Mutating a minibinder against the UPF0225 protein FO059_15815

The site on FO059_15815, a UPF0225 protein from Actinomycetota, poses a mixed chemical problem. Its loops and strands set charged side chains and polar backbone beside prolines and aromatic rings, so a binder must cover nonpolar surface while replacing the hydrogen bonds of displaced water. Every structure and binding outcome here comes from computational prediction, not measurement.

Target sequence: MDDQSPLDASAPCPCGFGPAYGECCGRFLGAAGGEPTAAPTAEKLMRSRYTAFVAGDAGHLLRTWHPDTRPRSLTLDPEVQWTRLTVLATTGGGLLEQTGTVEFVAQYRTRGPDGSLQRGRQHEHSRFVRVGGEWVYLDAEPSAS

Starting 63-residue minibinder: LSAYLISRIRRILRVYGVRDPRNVRIFDKPKMVILRLRLSSGEIRYVGIEKDRPGQYYEYDPQ

At the start, the binder's first helix rests Y4 against target Y108 and T110 and pairs R11 with target D77. A binder loop, R53 to E59, reaches target E124 and Y137 and follows the target stretch from P71 to D77. Each mutant is made from and compared with the reference, the best design so far.

Changing A to D at position 3 and Y to F at position 58 yields a predicted binder equivalent to the reference. Binder D3 leans more fully on target P113, while F58 only grazes target P71, where the tyrosine packs. Neither mutation is kept.

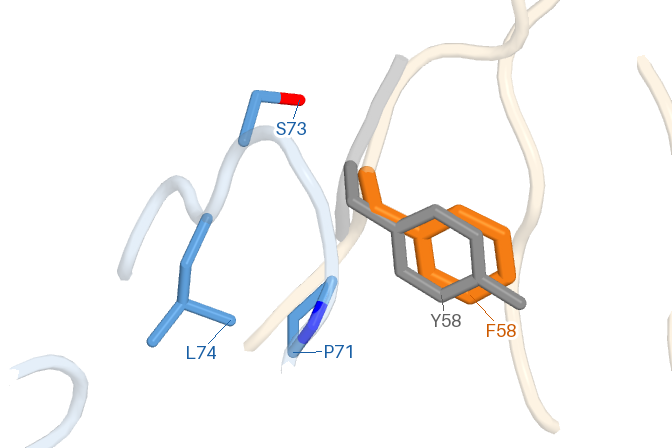
Y to F at position 58 near target P71 and S73, with the old side chain gray, the new orange and target residues blue. The close-ups each come from a single predicted structure, whose polar contacts are dashed; the text follows the consensus of the predictions, so the two can differ.

Predicted affinity after I to W at position 6, G to E at position 55 and D to L at position 61: greatly reduced. No reliable complex emerges. In the reference, binder G55 makes a backbone hydrogen bond with target D77. A side chain there may crowd this close approach, though the other mutations could contribute.

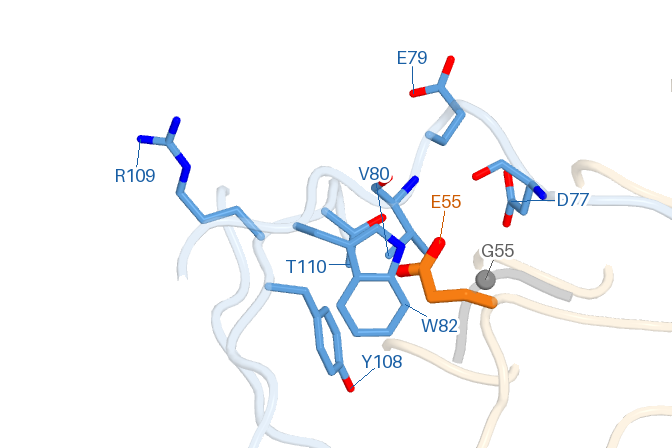
G to E at position 55, overlaid on the reference pose near target D77, V80 and W82.

The mutant with A to W at position 3, Y to N at position 4 and R to H at position 8 shows essentially unchanged predicted binding. Binder W3 spreads over the target loop around P113, and H8 hydrogen-bonds to target D77. However, N4 only brushes target Y108 and T110, and binder R53 loses its salt bridge to target E124. Gains and losses plausibly cancel, and the reference stands.

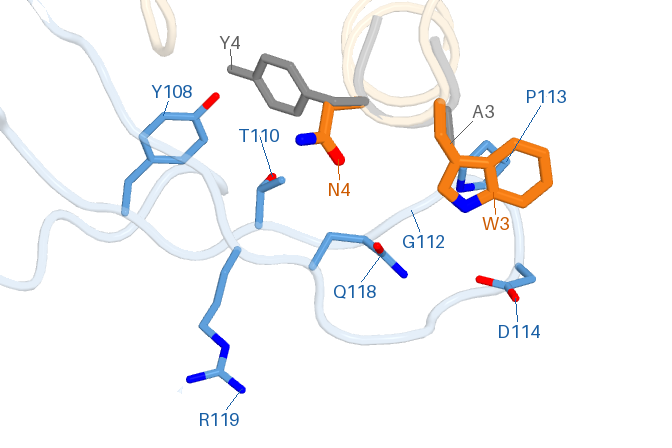
Y to N at position 4 and A to W at position 3, near target Y108, T110 and P113.

Changing Y to W at position 4, Q to S at position 56 and Y to N at position 58 yields a looser predicted binder, with no dependable placement. The shorter loop side chains may forfeit the packing of binder Q56 on target F53 and L74, and of Y58 on target P71.

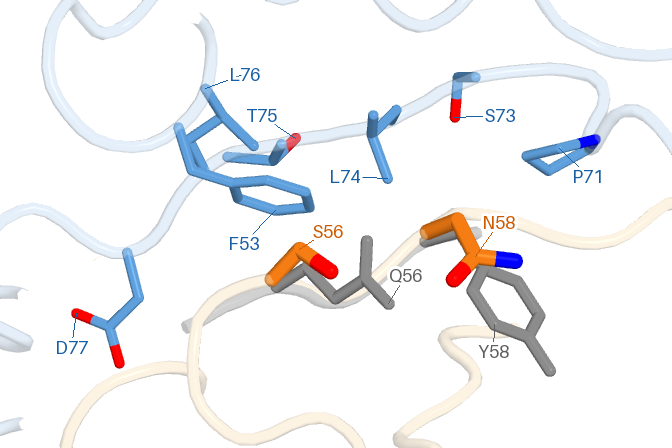
Q to S at position 56 and Y to N at position 58, near target F53, P71 and L74.

Predicted affinity after R to M at position 10, R to K at position 53 and Y to F at position 58: improved. Binder K53 retains the bonds to target E124 and Y137, F58 rests on target P71, and M10 only skims target P113. Binder R11 gains a hydrogen bond to the backbone of target R111. These contacts single out no one mutation, and all three enter the new reference.

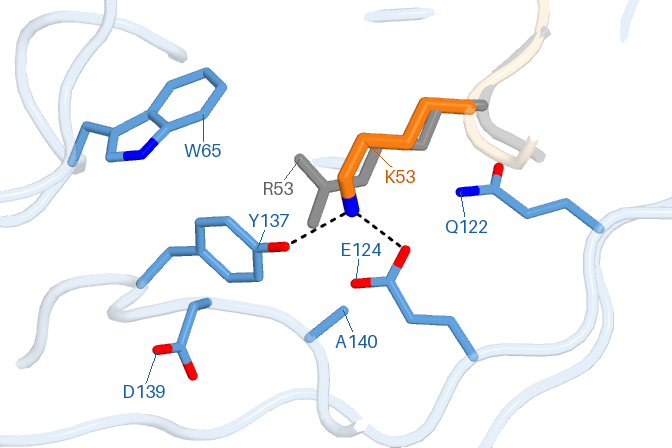
R to K at position 53, near target E124 and Y137.

The mutant with R to P at position 11, R to H at position 14 and K to R at position 53 shows far weaker predicted binding and an uncertain pose. Proline is the likeliest cause, since it lacks both the charge that pairs with target D77 and the amide hydrogen that supports a helix.

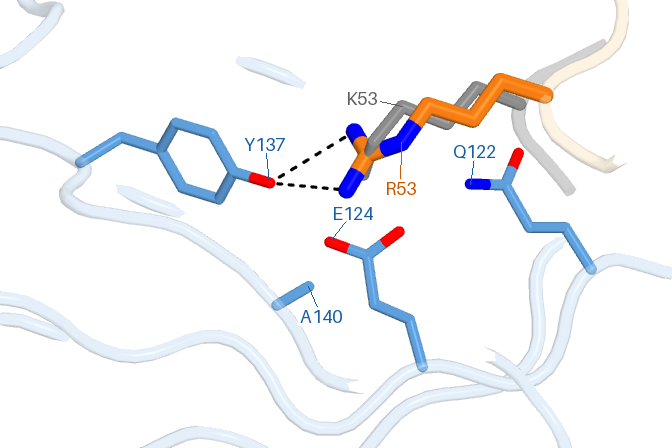
K to R at position 53, near target Q122, E124 and Y137.

Changing K to E at position 31 and Y to I at position 57 yields a much looser predicted binder that cannot be placed reliably. Binder Y57 lies against target T75 and bonds to its backbone, an arrangement isoleucine might disturb. Binder K31 has no persistent target contact, but reversing its charge could matter indirectly.

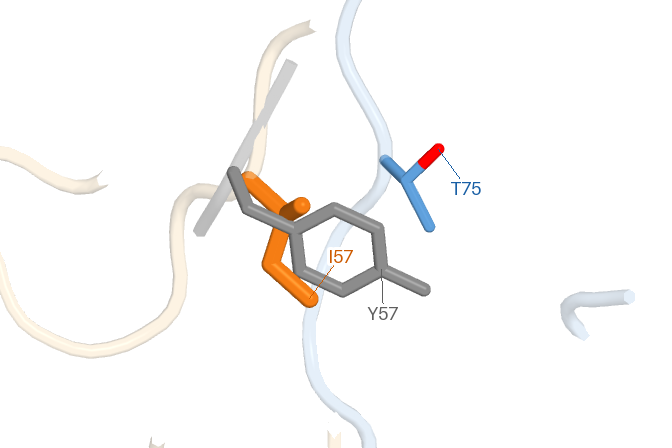
Y to I at position 57, beside target T75.

Predicted affinity after R to L at position 8 and D to S at position 52: greatly improved. Binder L8 packs against target D77, where arginine has no lasting contact, and S52 gains a backbone hydrogen bond to target Q122. Binder Y4 trades target Y108 and T110 for V80, and I6 meets target P113. The helix may be better seated, though neither mutation is isolated. This mutant becomes the reference.

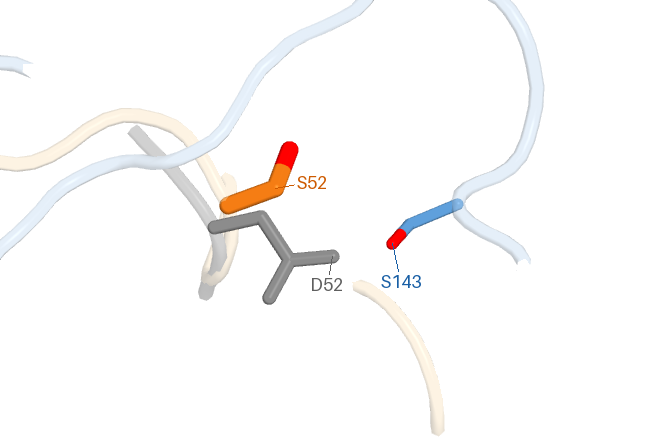
D to S at position 52, near target S143.

The mutant with M to R at position 10, S to N at position 52 and F to Y at position 58 shows reduced predicted binding. The mutated positions keep their contacts, but binder S7 stops packing on target G112 and D61 loses a salt bridge with target R72, suggesting an indirect cost.

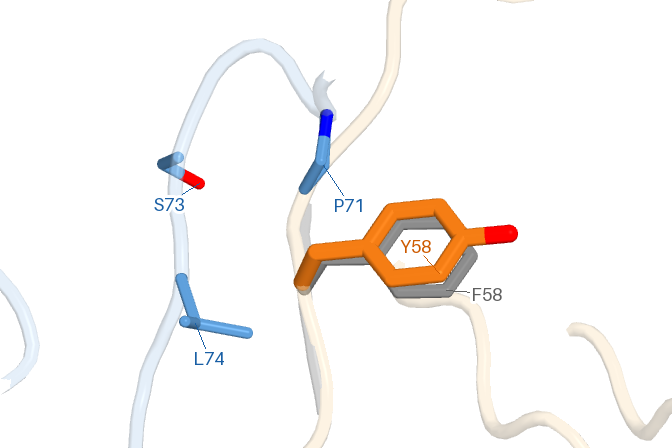
F to Y at position 58, near target P71, S73 and L74.

Changing S to T at position 7 and K to M at position 53 yields a much looser predicted binder without a trustworthy pose. Methionine cannot replace lysine's bonds to target E124 and Y137. Threonine's extra methyl may also crowd the spot where binder S7 meets target R111 and G112.

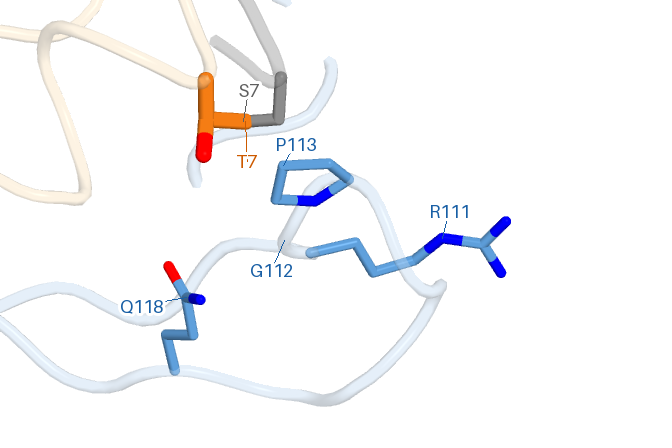
S to T at position 7, near target R111, G112 and P113.

Predicted affinity after Y to H at position 4 and R to M at position 11: greatly reduced. Binder H4 contacts target T110 instead of V80. Binder M11 still touches target D77 but forms no salt bridge, suggesting that this acidic patch needs more than packing.

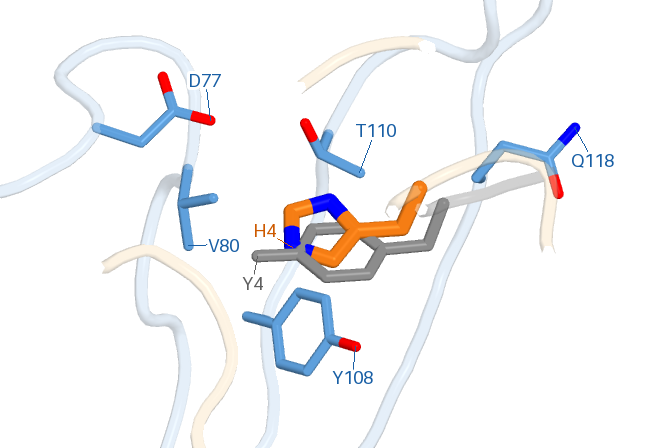
Y to H at position 4, near target V80, Y108 and T110.

The mutant with S to L at position 7, R to K at position 11 and K to R at position 53 shows far weaker predicted binding. Charge pairing survives, with binder K11 reaching target D77 and E79, and R53 reaching target E124. However, L7 loses serine's hydrogen bond to target R111, and binder I6 leaves target P113. Bulk at position 7 may displace the helix.

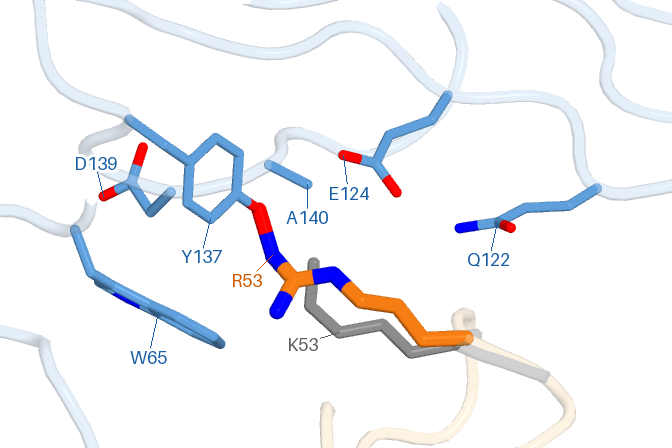
K to R at position 53, near target W65, E124 and Y137.

Changing S to R at position 7, S to N at position 52 and Q to M at position 56 yields a much looser predicted binder. Binder R7 adds hydrogen bonds to target T110 and Q118, N52 keeps the bond to target Q122, and M56 extends to target W65. These richer contacts do not explain the decline, although binder I6 again loses target P113.

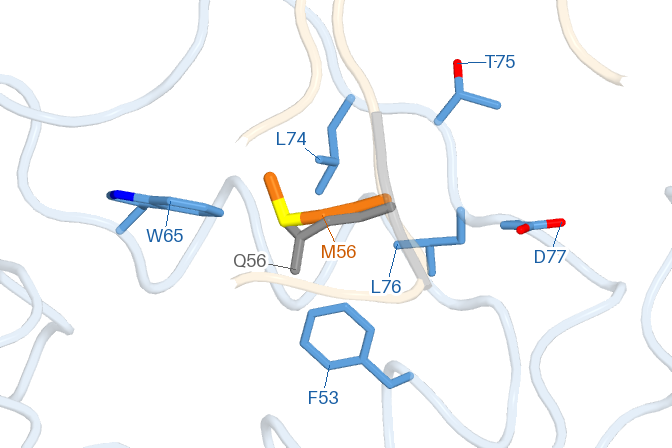
Q to M at position 56, near target F53, W65 and L74.

Predicted affinity after S to A at position 7 and Y to W at position 46: about unchanged. Binder A7 gives up the hydrogen bond to target R111 but fits against G112 and P113, while position 46 makes no sustained target contact. Small size may matter more at position 7 than the hydroxyl. The reference stays.

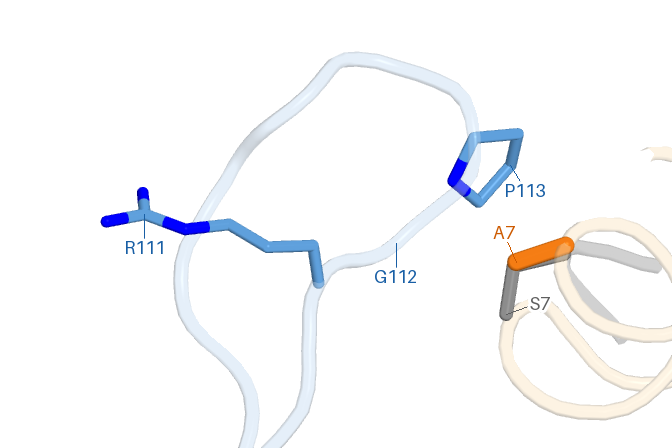
S to A at position 7, near target R111, G112 and P113.

The mutant with I to E at position 6 and G to L at position 55 shows sharply reduced predicted binding and no convincing complex. Glutamate puts charge where isoleucine covers target P113. Leucine may obstruct the backbone bond to target D77, consistent with the earlier glycine replacement, although both mutants also alter position 6.

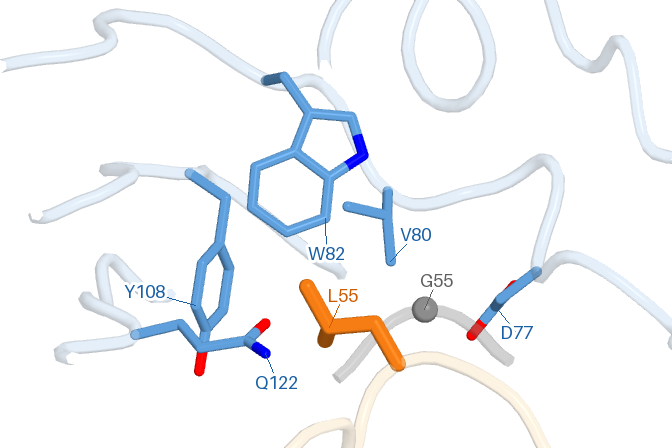
G to L at position 55, near target D77, W82 and Y108.

Changing F to S at position 58 and E to A at position 59 yields a looser predicted binder. Binder A59 preserves the backbone bond to target S73, and S58 also bonds to that residue. This apparently fails to repay the loss of ring packing on target P71 and of the salt bridge from binder D61 to target R72.

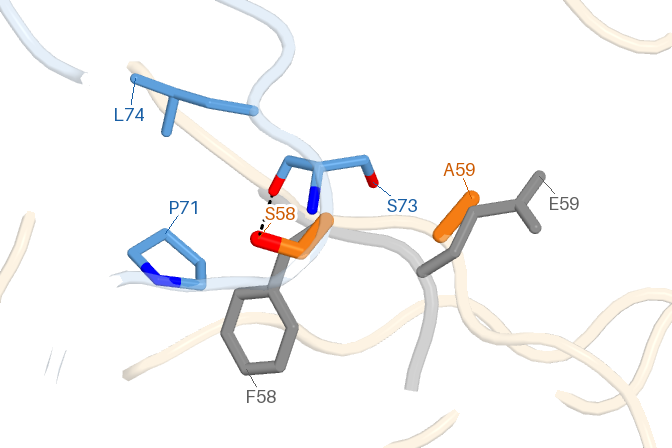
F to S at position 58 and E to A at position 59, near target P71 and S73.

The best design overall carries L8, M10, S52, K53 and F58. It is predicted to bind far better than the start, with a confidently modelled interface.

Final sequence: LSAYLISLIMRILRVYGVRDPRNVRIFDKPKMVILRLRLSSGEIRYVGIEKSKPGQYFEYDPQ

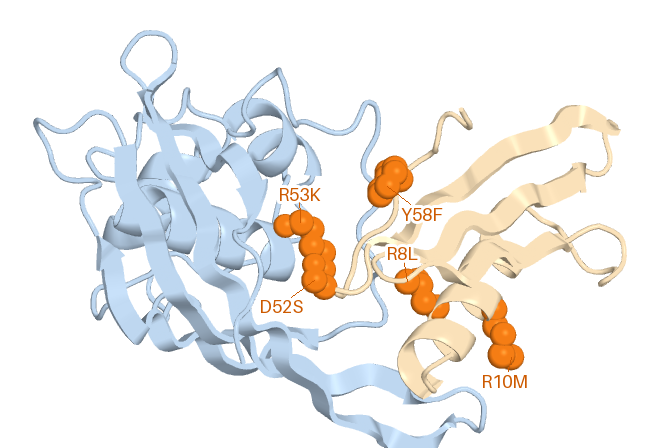
The final complex, with the target pale blue, the binder pale orange and side chains that differ from the start as orange spheres.

On the binder helix, the predictions favor nonpolar I6 against target P113, a small serine or alanine at position 7 beside target G112, and L8 with positively charged R11 at target D77. In the binder loop, they favor S52 at target Q122, lysine at position 53 for target E124 and Y137, and P54 against target W82 and Y108. Binder G55, Y57 and E59 supply backbone hydrogen bonds to target D77, T75 and S73. Alongside them, Q56 covers target F53 and L74, an aromatic ring at position 58 covers target P71, and acidic D61 pairs with target R72.

Because the mutations come in groups, these preferences remain inferences. The predictions disfavor bulk at binder positions 7 and 55, loss of positive charge at 11 or 53, proline within the helix, and small polar residues at 58. They favor preserving the close backbone fit over simply adding contacts.